Student: The target is a head-tail adaptor protein from Eubacteriales, or possibly one domain of it: MIHIGSDFAIWKKHIVSAEGEYLGAQNVGESFIAYERELTRRTERNVIPGTTSTVSEATVALVTSDNIASKIEADDTVIWRNTSYTVLGTSCERKKGGYMFQKSYLIYLQG

The starting design is a 74-residue minibinder: SVRELRRLLRRAYKQYGGNQEINVQQAAAVVKELYRMLGYGEEALEKVQKAANRNDVKEIRRLIKEAVREVLAQ

Folding the sequences together gives this model.
Amino acid sequence: MIHIGSDFAIWKKHIVSAEGEYLGAQNVGESFIAYERELTRRTERNVIPGTTSTVSEATVALVTSDNIASKIEADDTVIWRNTSYTVLGTSCERKKGGYMFQKSYLIYLQG
Amino acid sequence: SVRELRRLLRRAYKQYGGNQEINVQQAAAVVKELYRMLGYGEEALEKVQKAANRNDVKEIRRLIKEAVREVLAQ
Repeated sequence: MIHIGSDFAIWKKHIVSAEGEYLGAQNVGESFIAYERELTRRTERNVIPGTTSTVSEATVALVTSDNIASKIEADDTVIWRNTSYTVLGTSCERKKGGYMFQKSYLIYLQG
Repeated sequence: SVRELRRLLRRAYKQYGGNQEINVQQAAAVVKELYRMLGYGEEALEKVQKAANRNDVKEIRRLIKEAVREVLAQ
């Protein structure tokens, strides 16, 4: 599905000190096209891959085919519809295609 | 519909391919979406993002015009 001129998310990587303390997000972010995925009660108990968080902790879930999502990590910031969210985690889905499986990413956000 | 898609593509062409100031990161996101439609691989997508990250406005304008034309030619 193409949403040219539609909603953009902005990814800002988190910054940590040498001791691992969170210092904030980068000032300049990268934009990607995304859309909201409805979170259902059926999936809310699922653990977000690579994390200890569950889907129920997410306020918003975004879907994107942009490969930028493969670089997004927990504790990064994503700005969506003028609201800053903390990334809980991401997961990768494969979309079926004729020749190739196209990747689709879910990005779980906590407000 | 096909007519609505073509209208959106022409709007993108004018919005990002013209002489006005553009949001280079948003324009790059649009180019990458068009590239996915055309079947380009991740290497091509990454080159677009790198151009955006170095704020290469001329390159991004060129890329979006070419991508829109290519999609419209299908």

Where do they meet?

Tutor: The binder's second helix lies across target strands carrying Phe8, Glu30, Ser31 and Phe32, and reaches loop residues Ile2, Ser65 and Asp66. Its third helix contacts target Glu30 and Lys71. All structures and changes in binding here come from computation, not measurement.

Student: What does p.Gln25His/p.Glu46Asp do? Binder Gln25 rests against target Glu30 and Ser31, and binder Glu46 forms a salt bridge with target Lys71.

Tutor: The variant ranks lower than the start, and its position on the target becomes uncertain. A rigid ring may fit poorly at 25, or the shorter acid may fall short of the lysine, but the two effects can't be separated.

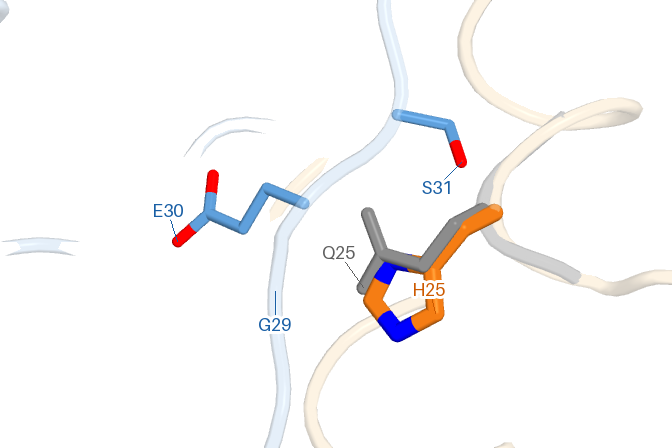
The p.Gln25His site beside target Gly29, Glu30 and Ser31, with the old side chain gray, the new one orange and target residues blue. Here and below, any dashes link polar atoms that lie close in one sampled model; the text follows the consensus of the predictions, so the two can differ.

Student: And p.Ala12Gly/p.Gln26Glu? Binder Ala12 grazes target Ile4, while binder Gln26 lies against target Phe8.

Tutor: This pair is predicted to bind far better, and becomes the best design so far. Gly12 has no steady contact and Glu26 stays on target Phe8, but the pose shifts. In the binder's first helix, Glu4 now meets target Ile4, Arg7 hydrogen-bonds to the backbone of target Ser6, and Leu8 packs against target Phe8. That added surface probably explains the gain, though neither edit can be credited alone.

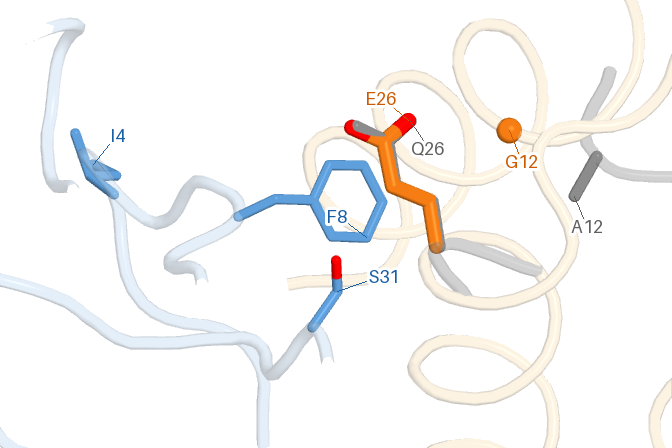
The p.Ala12Gly/p.Gln26Glu sites with target Ile4, Phe8 and Ser31.

Student: Building on that pair, what about p.Ala29Met/p.Gly39Leu? Binder Ala29 nestles against target Phe8, Phe32 and Ile33, and Gly39 sits in a binder loop without lasting target contact.

Tutor: It ranks far lower, with no reliable placement. Methionine may be too large for the space alanine fills, though replacing a flexible loop glycine could also strain the binder.

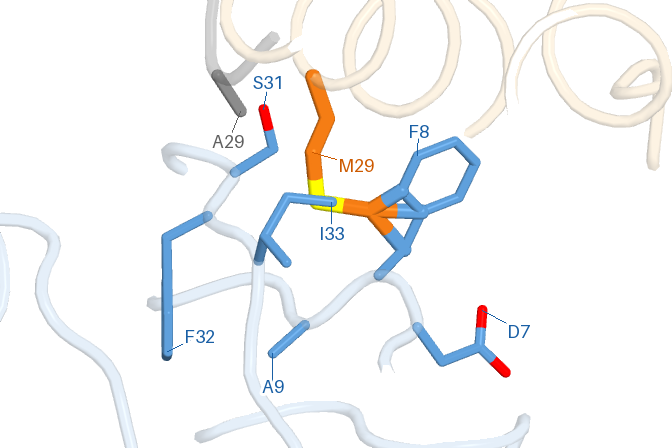
The p.Ala29Met site among target Phe8, Phe32, Ile33 and their neighbors.

Student: How does p.Ala29Ile/p.Glu42Asn fare? Binder Ala29 has those same hydrophobic partners, and binder Glu42 only brushes target Asn67.

Tutor: It underperforms badly in silico, again without a dependable pose. Both larger residues at 29 accompany large losses, which suggests a tight space, although each comes with a second edit.

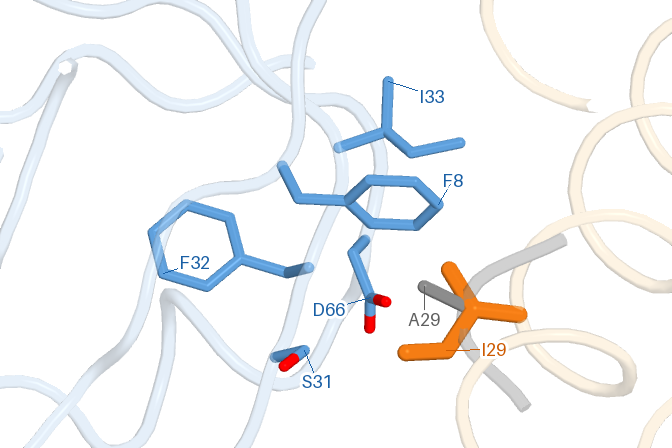
The p.Ala29Ile site near target Phe8, Phe32 and Ile33.

Student: What happens with p.Leu8Phe/p.Glu33Asp? Binder Leu8 sits against target Phe8 and Ile33, and binder Glu33 against target Ile2.

Tutor: The predicted binding is much worse, and no clear pose emerges. The aromatic ring might crowd the hydrophobic patch, or aspartate might be too short to cover target Ile2.

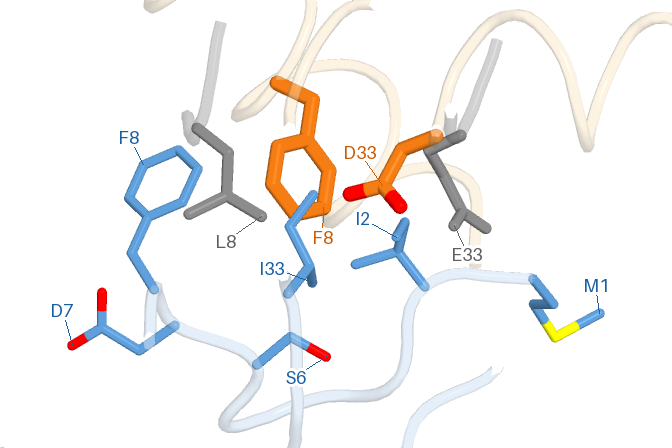
The p.Leu8Phe/p.Glu33Asp variant laid onto the earlier pose, near target Ile2, Phe8 and Ile33.

Student: What if that leucine, on target Phe8 and Ile33, is changed alone, with p.Leu8Lys?

Tutor: That is expected to hurt. Binder Lys8 only skims target Ile2 and Ser6. Binder Arg7 loses its hydrogen bond to target Ser6, and binder Arg11 loses both its salt bridge to target Asp7 and its packing on target Phe8. A charged side chain probably can't hold the first helix against this nonpolar patch.

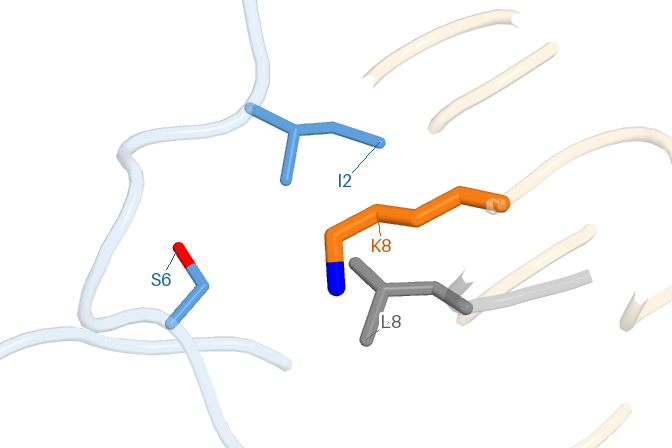
The p.Leu8Lys site by target Ile2 and Ser6, with the old binder laid onto the new pose.

Student: And p.Ser1Met/p.Glu33Asp? Binder Ser1 lightly touches target Met1 and Ile2, and binder Glu33 leans on that same isoleucine.

Tutor: It ranks far below the best design so far, and its docking is uncertain. Two large losses now share p.Glu33Asp, which makes the shorter side chain a suspect without isolating it.

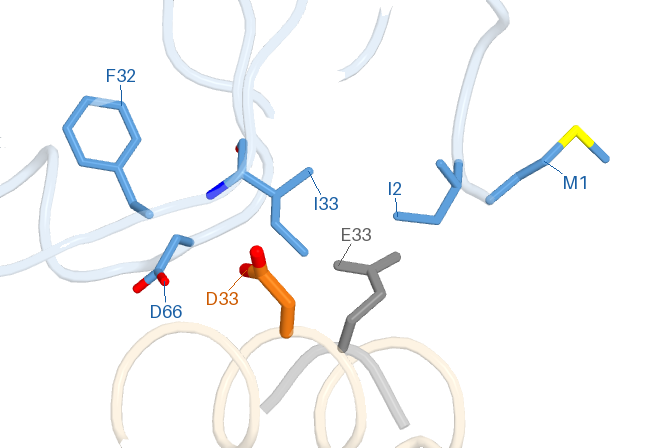
The p.Glu33Asp site near target Met1, Ile2 and Phe32, with the variant laid onto the earlier pose.

Student: Where does p.Arg36Glu/p.Glu46Met land? Binder Arg36 lies along target Ser65 and Asp66, while binder Glu46 has no steady target contact in the current pose.

Tutor: It is predicted to destabilize the complex greatly, leaving no trustworthy pose. Reversing the charge beside target Asp66 could cause repulsion, though the methionine may contribute too.

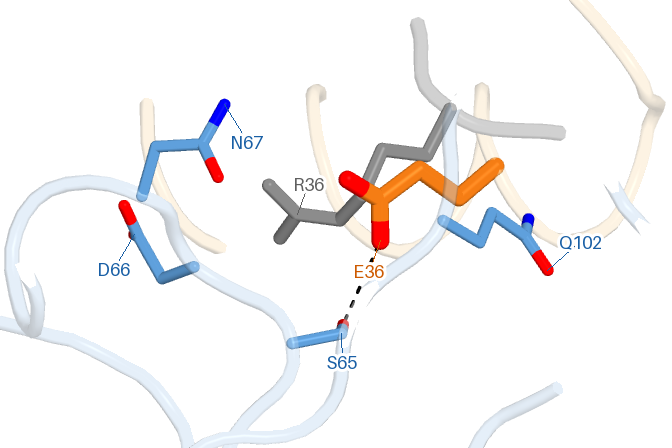
The p.Arg36Glu site beside target Ser65, Asp66 and Asn67.

Student: What about p.Gln25Arg? Binder Gln25 contacts target Glu30 and hydrogen-bonds to the backbone of target Ser31.

Tutor: It is predicted to bind far worse. Despite the acid nearby, binder Arg25 settles on target Val28 and gives up glutamine's contacts. Binder Gln49 and Asn53 also lose target Glu30, while binder Glu42 gains a hydrogen bond to target Asn67. Glutamine's size and amide seem to suit this strand, and a complementary charge doesn't make up for them.

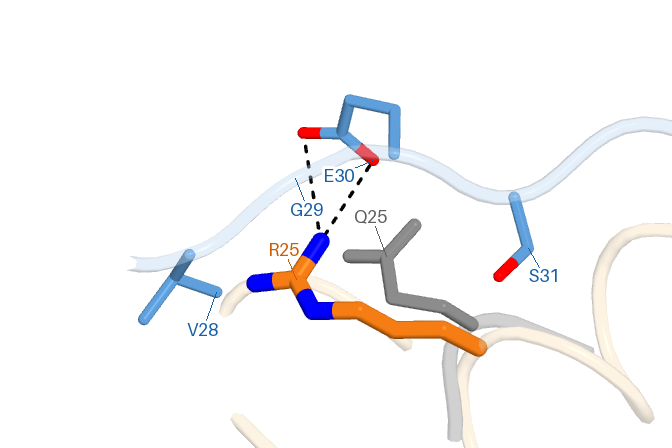
The p.Gln25Arg site with target Val28, Gly29, Glu30 and Ser31.

Student: How about p.Leu8Glu/p.Gln49Ala? Binder Leu8 covers target Phe8 and Ile33, and binder Gln49 rests on target Glu30.

Tutor: The ranking drops sharply, and the binder has no well-defined position. Charge on the hydrophobic patch is a plausible cause, as with lysine, but alanine may also give up useful packing at 49.

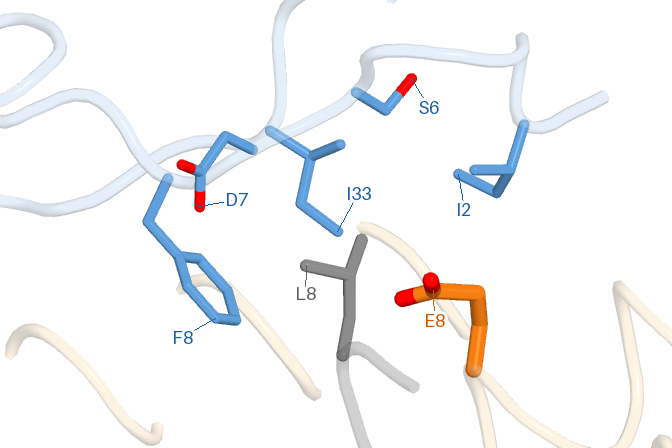
The p.Leu8Glu site near target Asp7, Phe8 and Ile33, with the variant laid onto the earlier pose.

Student: And p.Arg7Met/p.Leu8Ile? Binder Arg7 hydrogen-bonds to the backbone of target Ser6, and binder Leu8 has its usual partners, target Phe8 and Ile33.

Tutor: This variant underperforms in silico, and neither new residue keeps a steady contact. Methionine can't donate arginine's hydrogen bond, and isoleucine branches closer to the backbone than leucine does. Either could loosen the first helix.

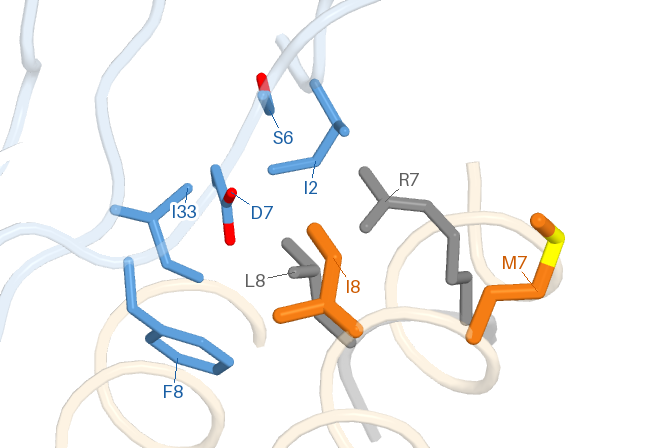
The p.Arg7Met/p.Leu8Ile sites with target Ser6, Phe8 and Ile33.

Student: What does p.Arg11Lys do? Binder Arg11 forms a salt bridge with target Asp7 and lies against target Phe8.

Tutor: It ranks about the same, so arginine stays. Binder Lys11 keeps the salt bridge but not the packing, which suggests that this packing matters little.

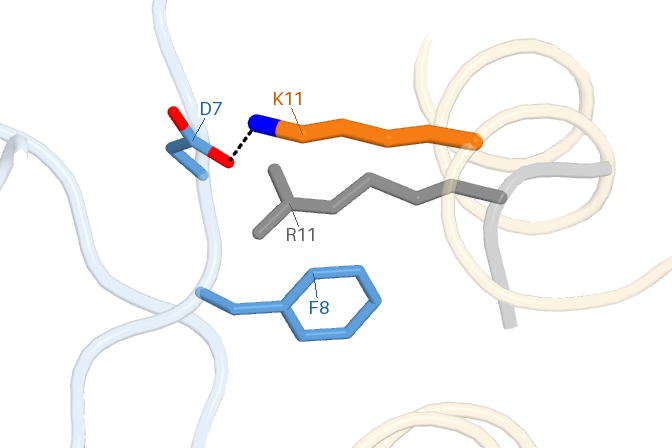
The p.Arg11Lys site beside target Asp7 and Phe8.

Student: And p.Arg11Lys/p.Gln49Ser, altering both that contact with target Asp7 and Phe8 and the one binder Gln49 makes with target Glu30?

Tutor: Together they are expected to hurt. Binder Ser49 has no steady contact, and binder Lys11 now touches target Phe8 without the salt bridge. Since lysine alone is neutral, the serine is the likelier cause, probably being too short to reach target Glu30.

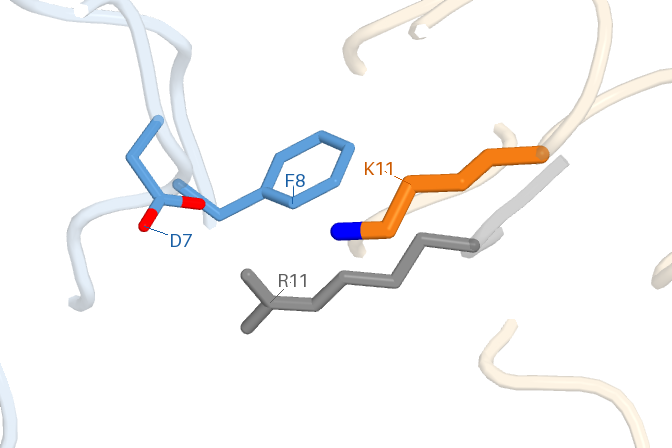
The p.Arg11Lys site in the paired variant, with target Asp7 and Phe8.

Student: What comes of p.Asn53Asp? Binder Asn53 packs against target Glu30 and hydrogen-bonds to it.

Tutor: Predicted binding becomes far worse. Binder Asp53 still touches the glutamate, but the hydrogen bond is gone and two negative charges sit close together. The shape hardly changes, so trading a donor for a repelling charge is the likely reason.

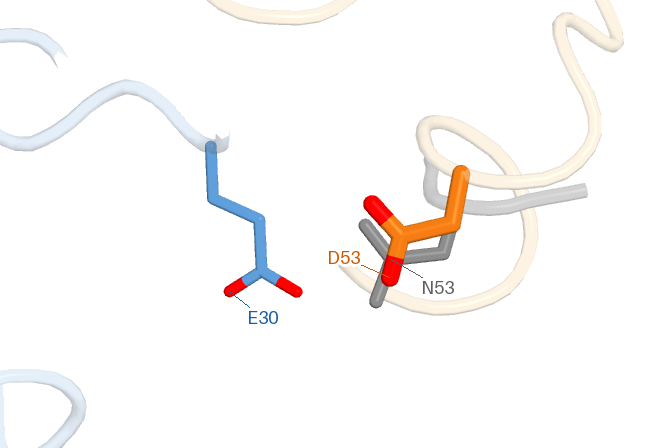
The p.Asn53Asp site facing target Glu30.

Student: What about p.Glu26Ser, where the binder's glutamate lies on target Phe8?

Tutor: It ranks lower. Binder Ser26 still touches target Phe8 and adds a hydrogen bond to target Ser31, but binder Arg11 loses its contact with the ring. A small side chain may cover too little of this surface for the new bond to compensate.

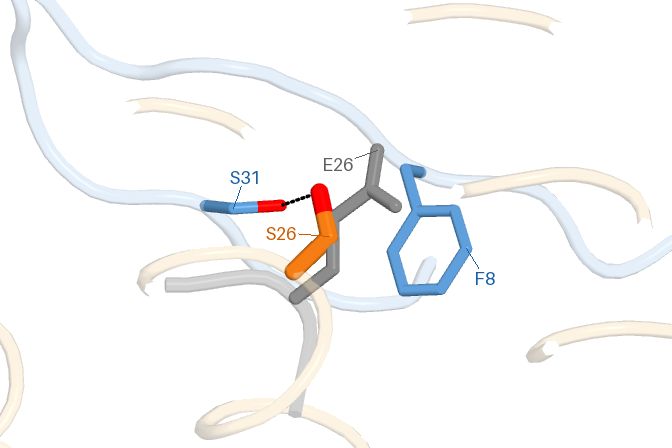
The p.Glu26Ser site with target Phe8 and Ser31.

Student: And p.Glu46Arg? Binder Glu46 makes no lasting contact with the target.

Tutor: The edit is predicted to destabilize the complex. Binder Arg46 finds no steady partner either, although binder Glu42 gains a hydrogen bond to target Asn67. These contacts don't explain the loss.

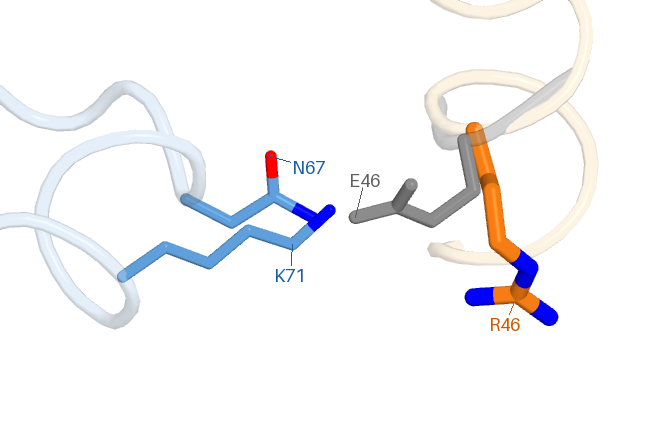
The p.Glu46Arg site near target Asn67 and Lys71.

Student: What if that same unengaged glutamate is changed by p.Glu46Gly?

Tutor: It also underperforms in silico, with binder Gly46 making no steady contact. Both replacements remove a negative charge near target Lys71, so a longer-range attraction might matter, but that is only an inference.

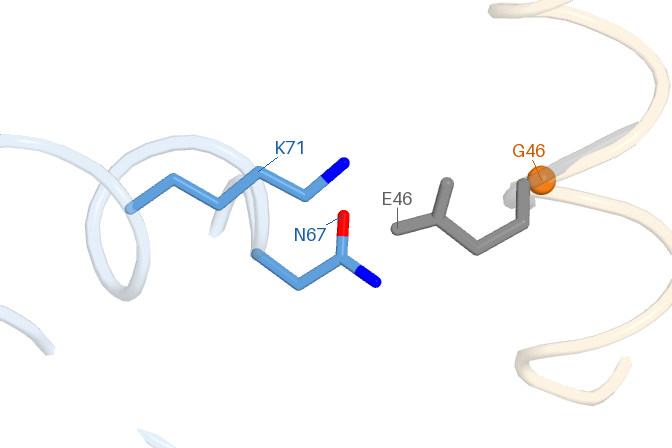
The p.Glu46Gly site near target Asn67 and Lys71.

Student: How does p.Glu26Phe fare? Binder Glu26 rests against target Phe8.

Tutor: It outperforms the best design so far in silico and takes its place. Binder Phe26 spans target Phe8, Ile10 and Ser31. Binder Leu9 now meets target Phe8, binder Gln15 hydrogen-bonds to target Asn82, and binder Arg11 takes over the Ser6 backbone bond from binder Arg7. Binder Arg11 leaves target Phe8, and binder Glu4 leaves target Ile4. A broad nonpolar ring probably covers this patch better than glutamate or serine can.

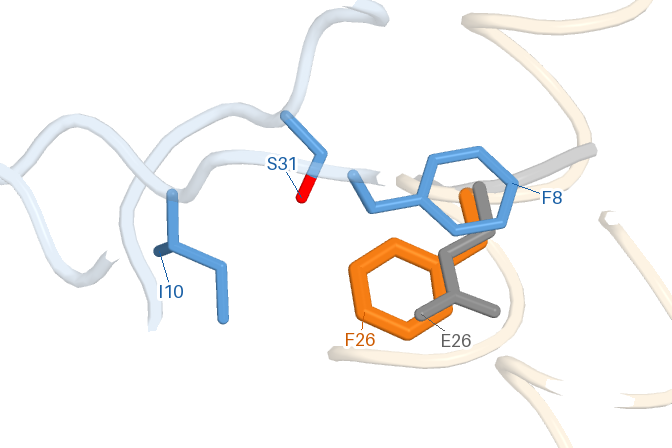
The p.Glu26Phe site against target Phe8, Ile10 and Ser31.

Student: Which design comes out best overall?

Tutor: The one carrying p.Ala12Gly/p.Gln26Phe relative to the start. It ranks far higher than the starting design, and its interface is predicted with confidence. Its sequence is: SVRELRRLLRRGYKQYGGNQEINVQFAAAVVKELYRMLGYGEEALEKVQKAANRNDVKEIRRLIKEAVREVLAQ

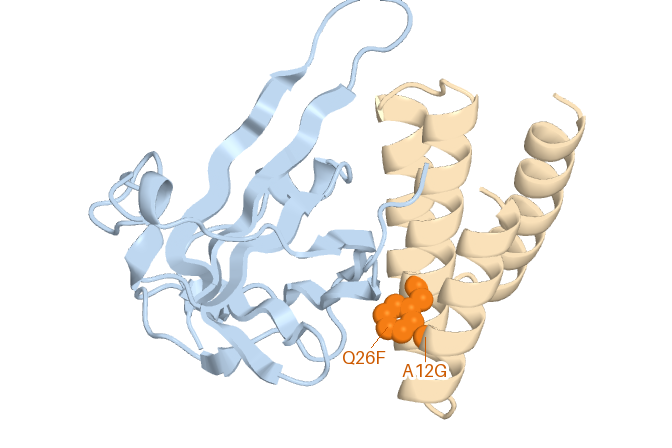
The whole final complex, with the target pale blue, the binder pale orange and the side chains that differ from the start as orange spheres.

Student: So what does this target want from a binder?

Tutor: The predictions favor a close hydrophobic fit around target Phe8, supplied by binder Leu8, Leu9, Phe26, Ala29 and Val30. Position 26 does best with a large aromatic that also reaches target Ile10. Every replacement of binder Leu8 or Ala29 ranks lower, suggesting leucine at one and a small side chain at the other, though most of that evidence comes from paired edits.

Around target Glu30, they favor neutral amides on the binder: Gln25, Gln49 and the hydrogen-bond donor Asn53. At the edges, the best model has binder Arg11 bonding to the backbone of target Ser6, binder Glu33 on target Ile2, and binder Lys32 and Arg36 by target Asp66 and Ser65. Binder Glu46 is favored too, despite lacking a steady contact.

The predictions argue against charge at binder position 8, arginine at 25, an acid at 53 and serine at 26. Less certainly, they disfavor bulk at 29, shorter side chains at 33 and 49, and an acid at 36.